The target is RNA polymerase subunit sigma-70 from Sellimonas intestinalis, possibly a single domain of it.

Target sequence: MDKKILEDYIDACEFIKETEAEIKKLEMKKRFVQDKVRGSNPDWPYEERSFSLGGSVETAADAFTLAREKRILEEQRKVASDLKLGVEEWMKEIPFRMQRIIRYKFFNRLSWEEVAMLMGQKCTAGSVRMEYQRFMEEN

Starting nanobody, numbered sequentially along the chain: QVQLVESGGGLVQVGGSLRLSCVVSGSTFLVVLEGWYRQAPGKRREMVADIFRDGDAFYAGSVKGRFTISRDNAKKTSYLQMNNVKPEDTGVYYCRLLKSGSYWGQGTQVTVSS

Structure prediction before any mutation:
């Protein structure tokens, strides 16, 4: 079992956050679709914007982008769920102490300071982080 | 670690057809989507088509109905079938693999001539 599965899971979670942020930006941008004075043909060469005199408009490009980002997010979540199952299987093959560190840090999303407090006396944020880093480098 | 190799580009007449291929190599394949992008001179790289693990596909409006994306999982290959090509389809076509980040091929030139 390859430790890369954990690295892939961590990266997948970061990309989910990025996609969620992009969706929030797009959802805050609201527009009304309005027929142009110059024409009503959707193939109209005026490509950048529609406007409304009393509200927001959503361009066809913005609507497509939002739908695509939402579909990507859905798939990213499925992939992250699959990766997490693989991480659980991989963790069965590693020392129990390291399993605890990984669960606290990456599943429970605690800071290294919080992980150190939970791992007990004589642990510092730096020492626990270095223990994890050495483990990942050597295994 | 992941490498993408495009092929199939070249010169094609307006109204003609061309099929692009993208072969994926690497030790592990955990993919959100595979896709094709293109870049015309003086323009930004734009999305052309995406295909997801379940075969669901998205197409840019400018190519919908003319282009088809597909995938052969056994060969680790995606295909972009370009039919009824237009002069505005000219550009460098890149395959993309979205995993925990984006991986890109080096691109293949498609030139549509009258």
């Amino acid at each position: 079992m390859d430790k890369k599965i954990l690295e892939d899971y961590i990266d997948a979670c970061e990309f989910i956050k990025e996609t969620e942020a992009e969706i929030k930006k797009l959802e805050m941008k609201k527009r009304f679709v309005q027929d142009k004075v110059r024409g009503s043909n959707p193939d109209w060469p005026y490509e950048e914007r529609s406007f409304s005199l009393g509200g927001s408009v959503e361009t066809a490009a913005d609507a497509f982008t939002l739908a695509r980002e939402k579909r990507i997010l859905e798939e990213q979540r499925k992939v992250a769920s699959d990766l997490k199952l693989g991480v659980e299987e991989w963790m069965k093959e590693i020392p129990f102490r390291m399993q605890r560190i990984i669960r606290y840090k990456f599943f429970n999303r605690l800071s290294w300071e919080e992980v150190a407090m939970l791992m007990g006396q004589k642990c510092t944020a730096g020492s626990v982080r270095m223990e994890y880093q050495r483990f990942m480098e050597e295994n | 670690q992941v490498q993408l190799v495009e092929s199939g580009g070249g010169l094609v007449q307006v109204g003609g057809s061309l099929r692009l291929s993208c072969v994926v190599s690497g030790s592990t394949f955990l993919v959100v989507l595979e896709g094709w992008y293109r870049q015309a001179p003086g323009k930004r790289r734009e999305m052309v088509a995406d295909i997801f693990r379940d075969g669901d596909a998205f197409y840019a409006g400018s190519v919908k109905g003319r282009f088809t994306i597909s995938r052969d999982n056994a060969k680790k290959t995606s295909y972009l079938q370009m039919n009824n090509v237009k002069p505005e389809d000219t550009g460098v076509y890149y395959c993309r693999l979205l995993k925990s980040g984006s991986y890109w091929g080096q691109g293949t030139q498609v030139t549509v001539s009258s």

All structures and binding effects described here are computed, not measured.

The first candidate combines F52R, F58M and S100D. Binder F52 rests against target R71, I72 and E75, F58 against target F64, A67, R68 and R71, and S100 against target D11 and F15. Versus the starting design, the candidate is predicted to bind far worse. No reliable pose emerges. Losing both aromatic rings may be costly, as may placing new charges near like charges on the target, but the effects cannot be separated.

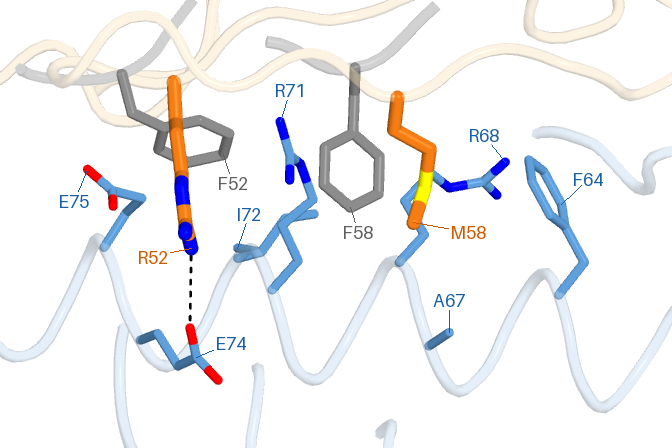
F52R and F58M beside target F64, A67, R68, R71, I72, E74 and E75, with old side chains gray, new ones orange and target residues blue. Each close-up shows one of several predicted models, with close polar atoms joined by dashes; the text counts only contacts that most of the models share.

V31I alters a CDR1 residue that only grazes target V79. The variant is modelled to engage the target about as strongly as the parent sequence, the best design so far. Isoleucine grazes V79 too, so its extra carbon apparently finds little to cover. Valine stays.

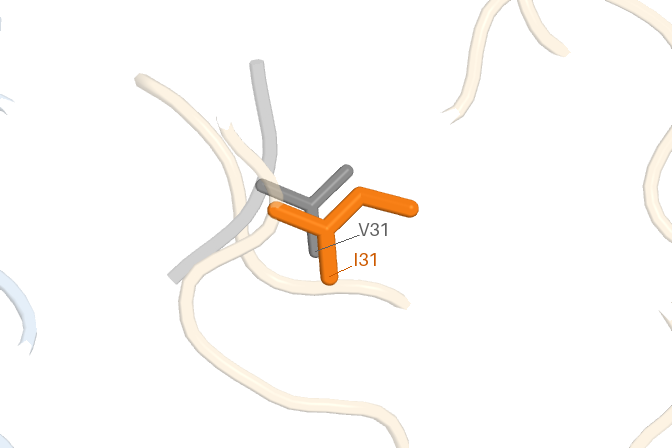
V31I, with no target residue near enough to draw.

D54Q and Y59V come together in CDR2, where D54 forms a salt bridge with target R71 and Y59 brushes target F64. The pair presumably makes the binder superior to the parent sequence, and both are carried forward. Q54 only skims target R71 and K78, while V59 still brushes F64. The contacts do not explain the gain, though the salt bridge appears dispensable, perhaps because binder D56 also pairs with R71.

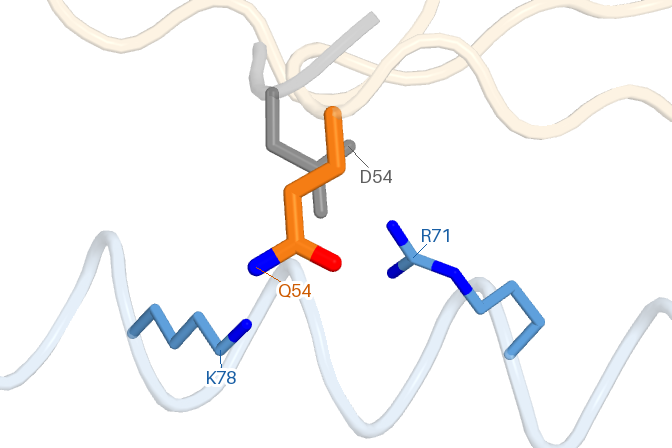
D54Q with target R71 and K78.

The next candidate carries L33P, F58G and S100T. Binder L33 lies against target I72, F58 covers the target patch from F64 to R71, and S100 meets target F15. The prediction is a far worse binder than the parent sequence. It has no dependable pose. Glycine removes the ring at 58 and proline may distort CDR1, either of which could undermine binding.

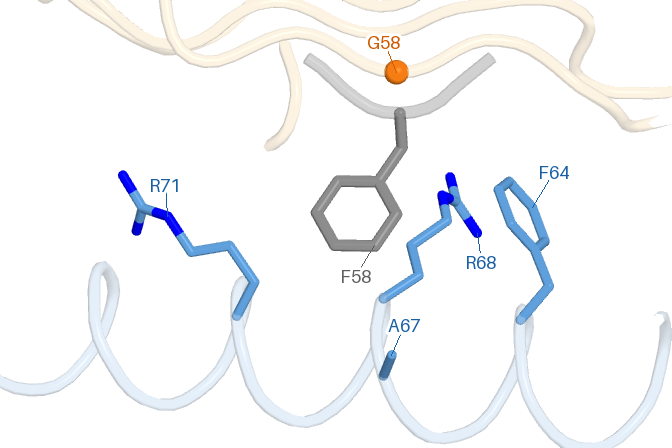
F58G overlaid on the parent's pose, with target F64, A67, R68 and R71.

F58H and S100T again change the binder residues facing the target's F64 patch and F15. If they are introduced, the predicted verdict is severe impairment. The model cannot place this binder with confidence. Histidine is smaller and more polar than phenylalanine and may cover the patch poorly, although S100T could share the blame.

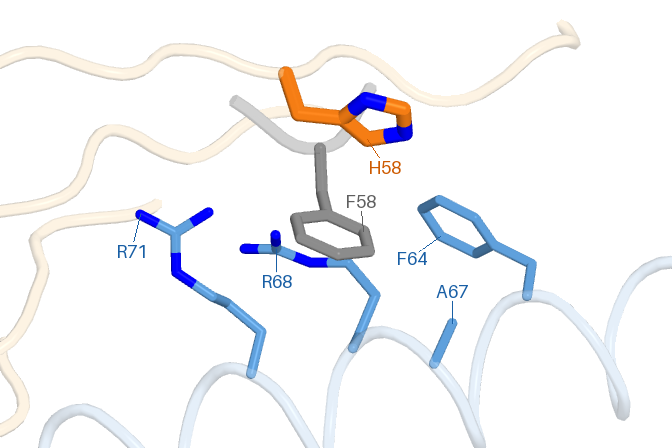
F58H with target F64, A67, R68 and R71.

L30Y changes a CDR1 leucine that sits against target V79 and L83. Versus the parent sequence, it is predicted to bind better and is kept. Tyrosine retains those contacts and also reaches target I5 and D82. The longer, flat side chain probably buries more of this largely nonpolar surface.

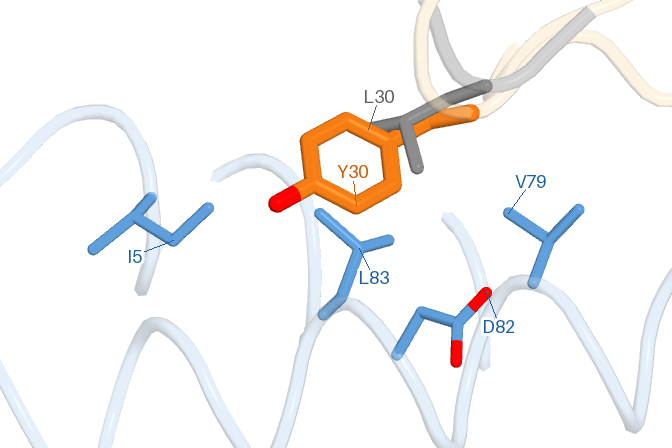
L30Y with target I5, V79, D82 and L83.

F52L is paired with R96P. Binder F52 lies across target R71, I72 and E75, and binder R96 is close to the like charge of target R68. In the model, this variant engages the target far less strongly than the parent sequence. L52 keeps only I72, P96 makes no lasting contact, and the pose shifts. Binder Q54 and the S100 backbone gain hydrogen bonds to target E75 and E18, respectively, but Y30 loses target I5 and D82, and binder Y37 loses its hydrogen bond to R68. Reduced packing or a proline-distorted CDR3 base may outweigh any relief of repulsion.

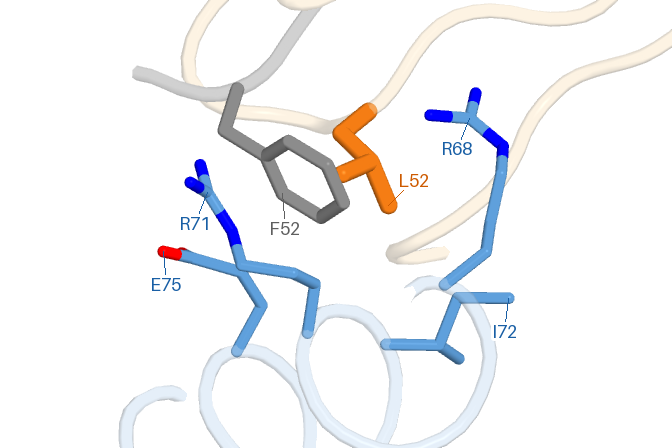
F52L with target R68, R71, I72 and E75.

F52E and S100T replace the ring over target R71, I72 and E75 and the serine against target D11 and F15. Together they presumably leave the binder far inferior to the parent sequence. No credible pose is found. Glutamate is likely a poor partner for nonpolar I72 and acidic E75, but the effect of S100T remains unresolved.

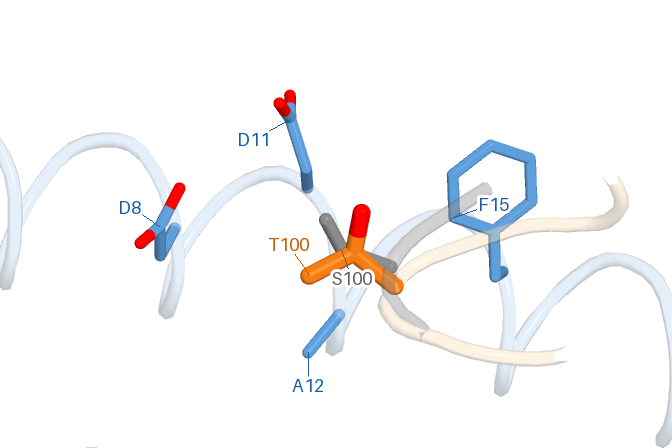
S100T with target D8, D11, A12 and F15.

F29T changes a CDR1 residue with no persistent target contact. The variant is predicted to be about as good a binder as the parent sequence and is not adopted. Threonine makes no lasting contact either, suggesting that this ring contributes little to binding.

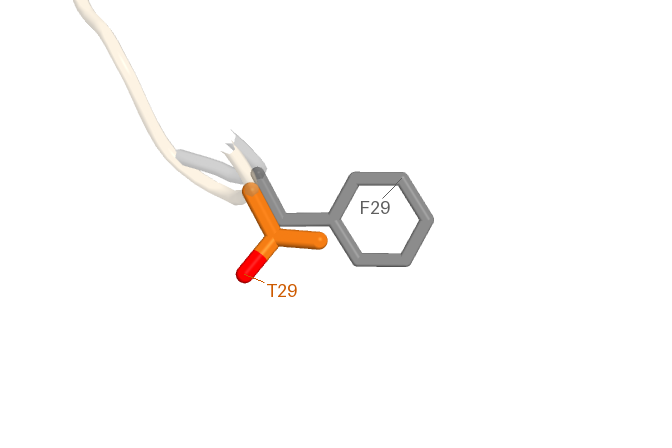
F29T, with no target residue in drawing range.

R53E reverses the charge of a CDR2 residue that initially formed salt bridges with target E75 and D82 but now only brushes E75. If it is introduced, the computed verdict is essentially no change. E53 sits near the like charge of E75, and binder Y30 loses target V79. Position 53 seems too loosely engaged for its charge to matter much. Arginine stays.

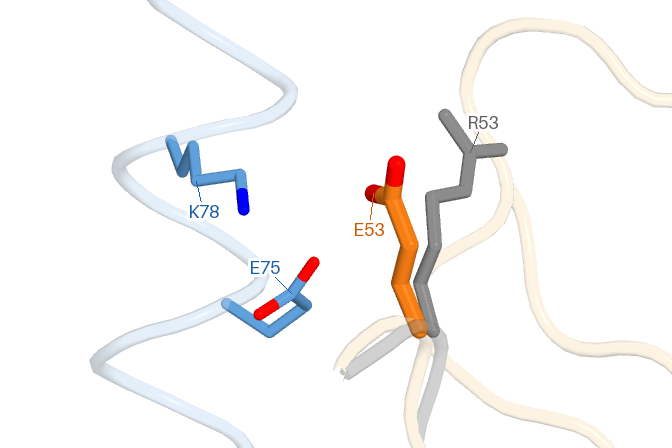
R53E with target E75 and K78.

E34D shortens a binder side chain that has no stable contact with the target. Versus the parent sequence, it is predicted to bind far worse. D34 also lacks such contact, so the contacts offer no explanation. Glutamate may help hold the binder's own structure in shape.

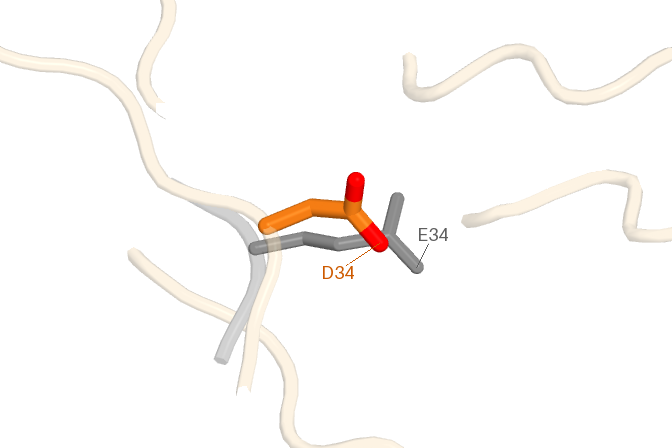
E34D, with no target residue close enough to show.

T28I, F29T and G101R are introduced together. Binder T28 and F29 make no consistent target contact, and G101 in CDR3 grazes target F15. The variant is modelled to engage the target more strongly than the parent sequence, and all three substitutions are kept. I28 and T29 remain unengaged and R101 only grazes F15, but binder S100 gains contact with target D8 and A12, while Y30 lacks its V79 contact. A small resettling of CDR3 may help. F29T alone was about neutral, which points toward T28I, G101R or the combination.

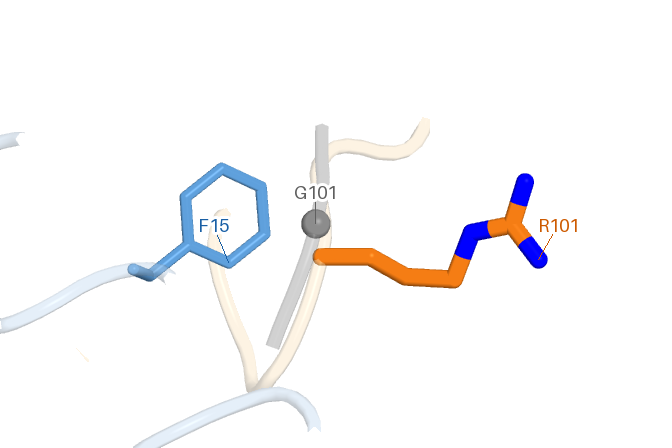
G101R with target F15.

Y30L accompanies L33Y. Binder Y30 rests on target I5, D82 and L83, and L33 on target I72. The pair presumably makes the binder inferior to the parent sequence. L30 keeps D82 and L83 but loses I5, while Y33 keeps I72 and adds a hydrogen bond to target R68. The decline fits the earlier advantage of tyrosine at 30, although L33Y may also contribute.

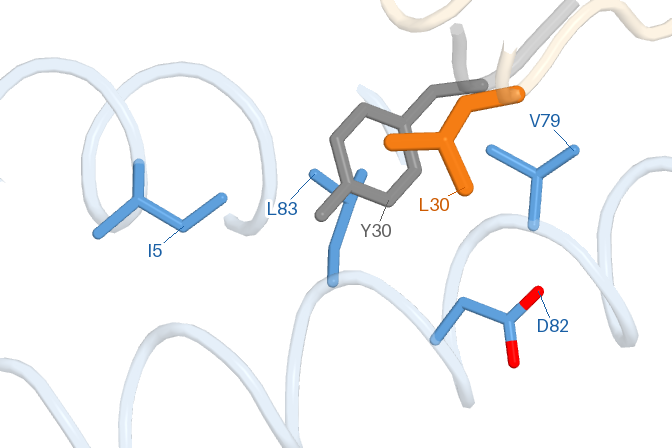
Y30L with target I5, V79, D82 and L83.

F52W and R101I replace the ring against target R71, I72 and E75 and the arginine skimming target F15. The variant is expected to be a worse binder than the parent sequence. W52 keeps the same partners, I101 settles against target D11 and F15, and binder S102 also reaches F15. However, binder F58 loses target F64, A67 and R68. The bulkier ring or the new CDR3 contacts may pull it off its patch.

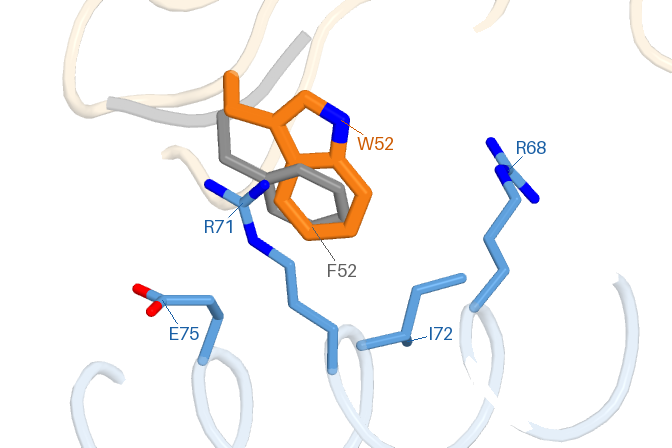
F52W with target R68, R71, I72 and E75.

V31A, D50S and F58W form another candidate. Binder V31 brushes target E75 and V79, D50 forms a salt bridge with target R68, and F58 covers target F64, A67, R68 and R71. If these are introduced, the predicted verdict is a large impairment. No trustworthy pose remains. Serine cannot balance the charge of R68, and tryptophan may be too large for the patch, but neither is tested alone.

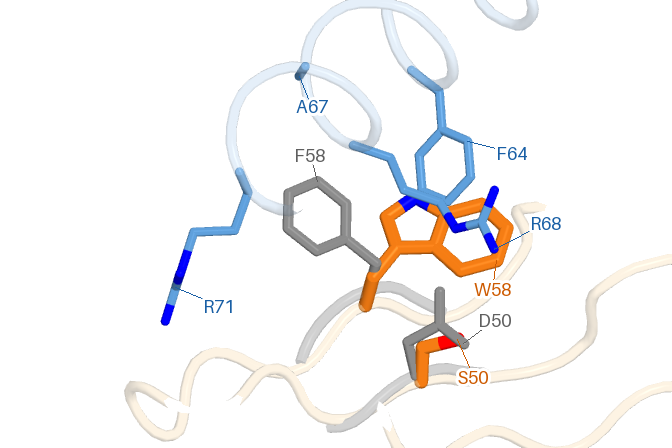
F58W and D50S overlaid on the parent's pose, with target F64, A67, R68 and R71.

The best design overall carries T28I, F29T, L30Y, D54Q, Y59V and G101R. It has a confidently modelled interface and is predicted to bind far better than the start.

Final sequence: QVQLVESGGGLVQVGGSLRLSCVVSGSITYVVLEGWYRQAPGKRREMVADIFRQGDAFVAGSVKGRFTISRDNAKKTSYLQMNNVKPEDTGVYYCRLLKSRSYWGQGTQVTVSS

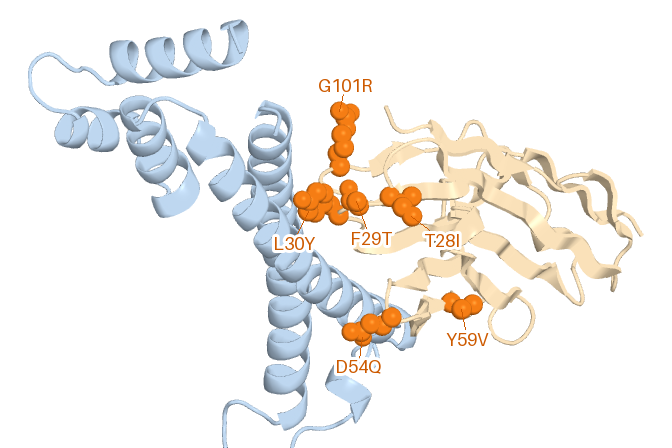
The final complex, target pale blue and binder pale orange, with side chains that differ from the start as orange spheres.

Against this helical target surface, the predictions favor phenylalanine at binder positions 52 and 58, covering target F64, A67, I72 and the side chains of R68, R71 and E75. Every candidate replacing either ring is predicted to bind worse, though each carries other substitutions. The clearest single gain is tyrosine at 30, reaching target I5, D82 and L83. Nonpolar binder V32, L33 and M47 fill out the packing, and small S100 fits against target D8 and A12. The favored design meets target R68 with acidic D50 and a hydrogen bond from Y37, and target R71 with acidic D56.

The modest changes tried at binder positions 29, 31 and 53, including a charge reversal at 53, make little predicted difference. The predictions argue against shortening binder E34 or replacing the central rings, and they give no support to prolines at 33 or 96. Extra contacts are best avoided when they come at the expense of the packing around binder positions 30, 52 and 58.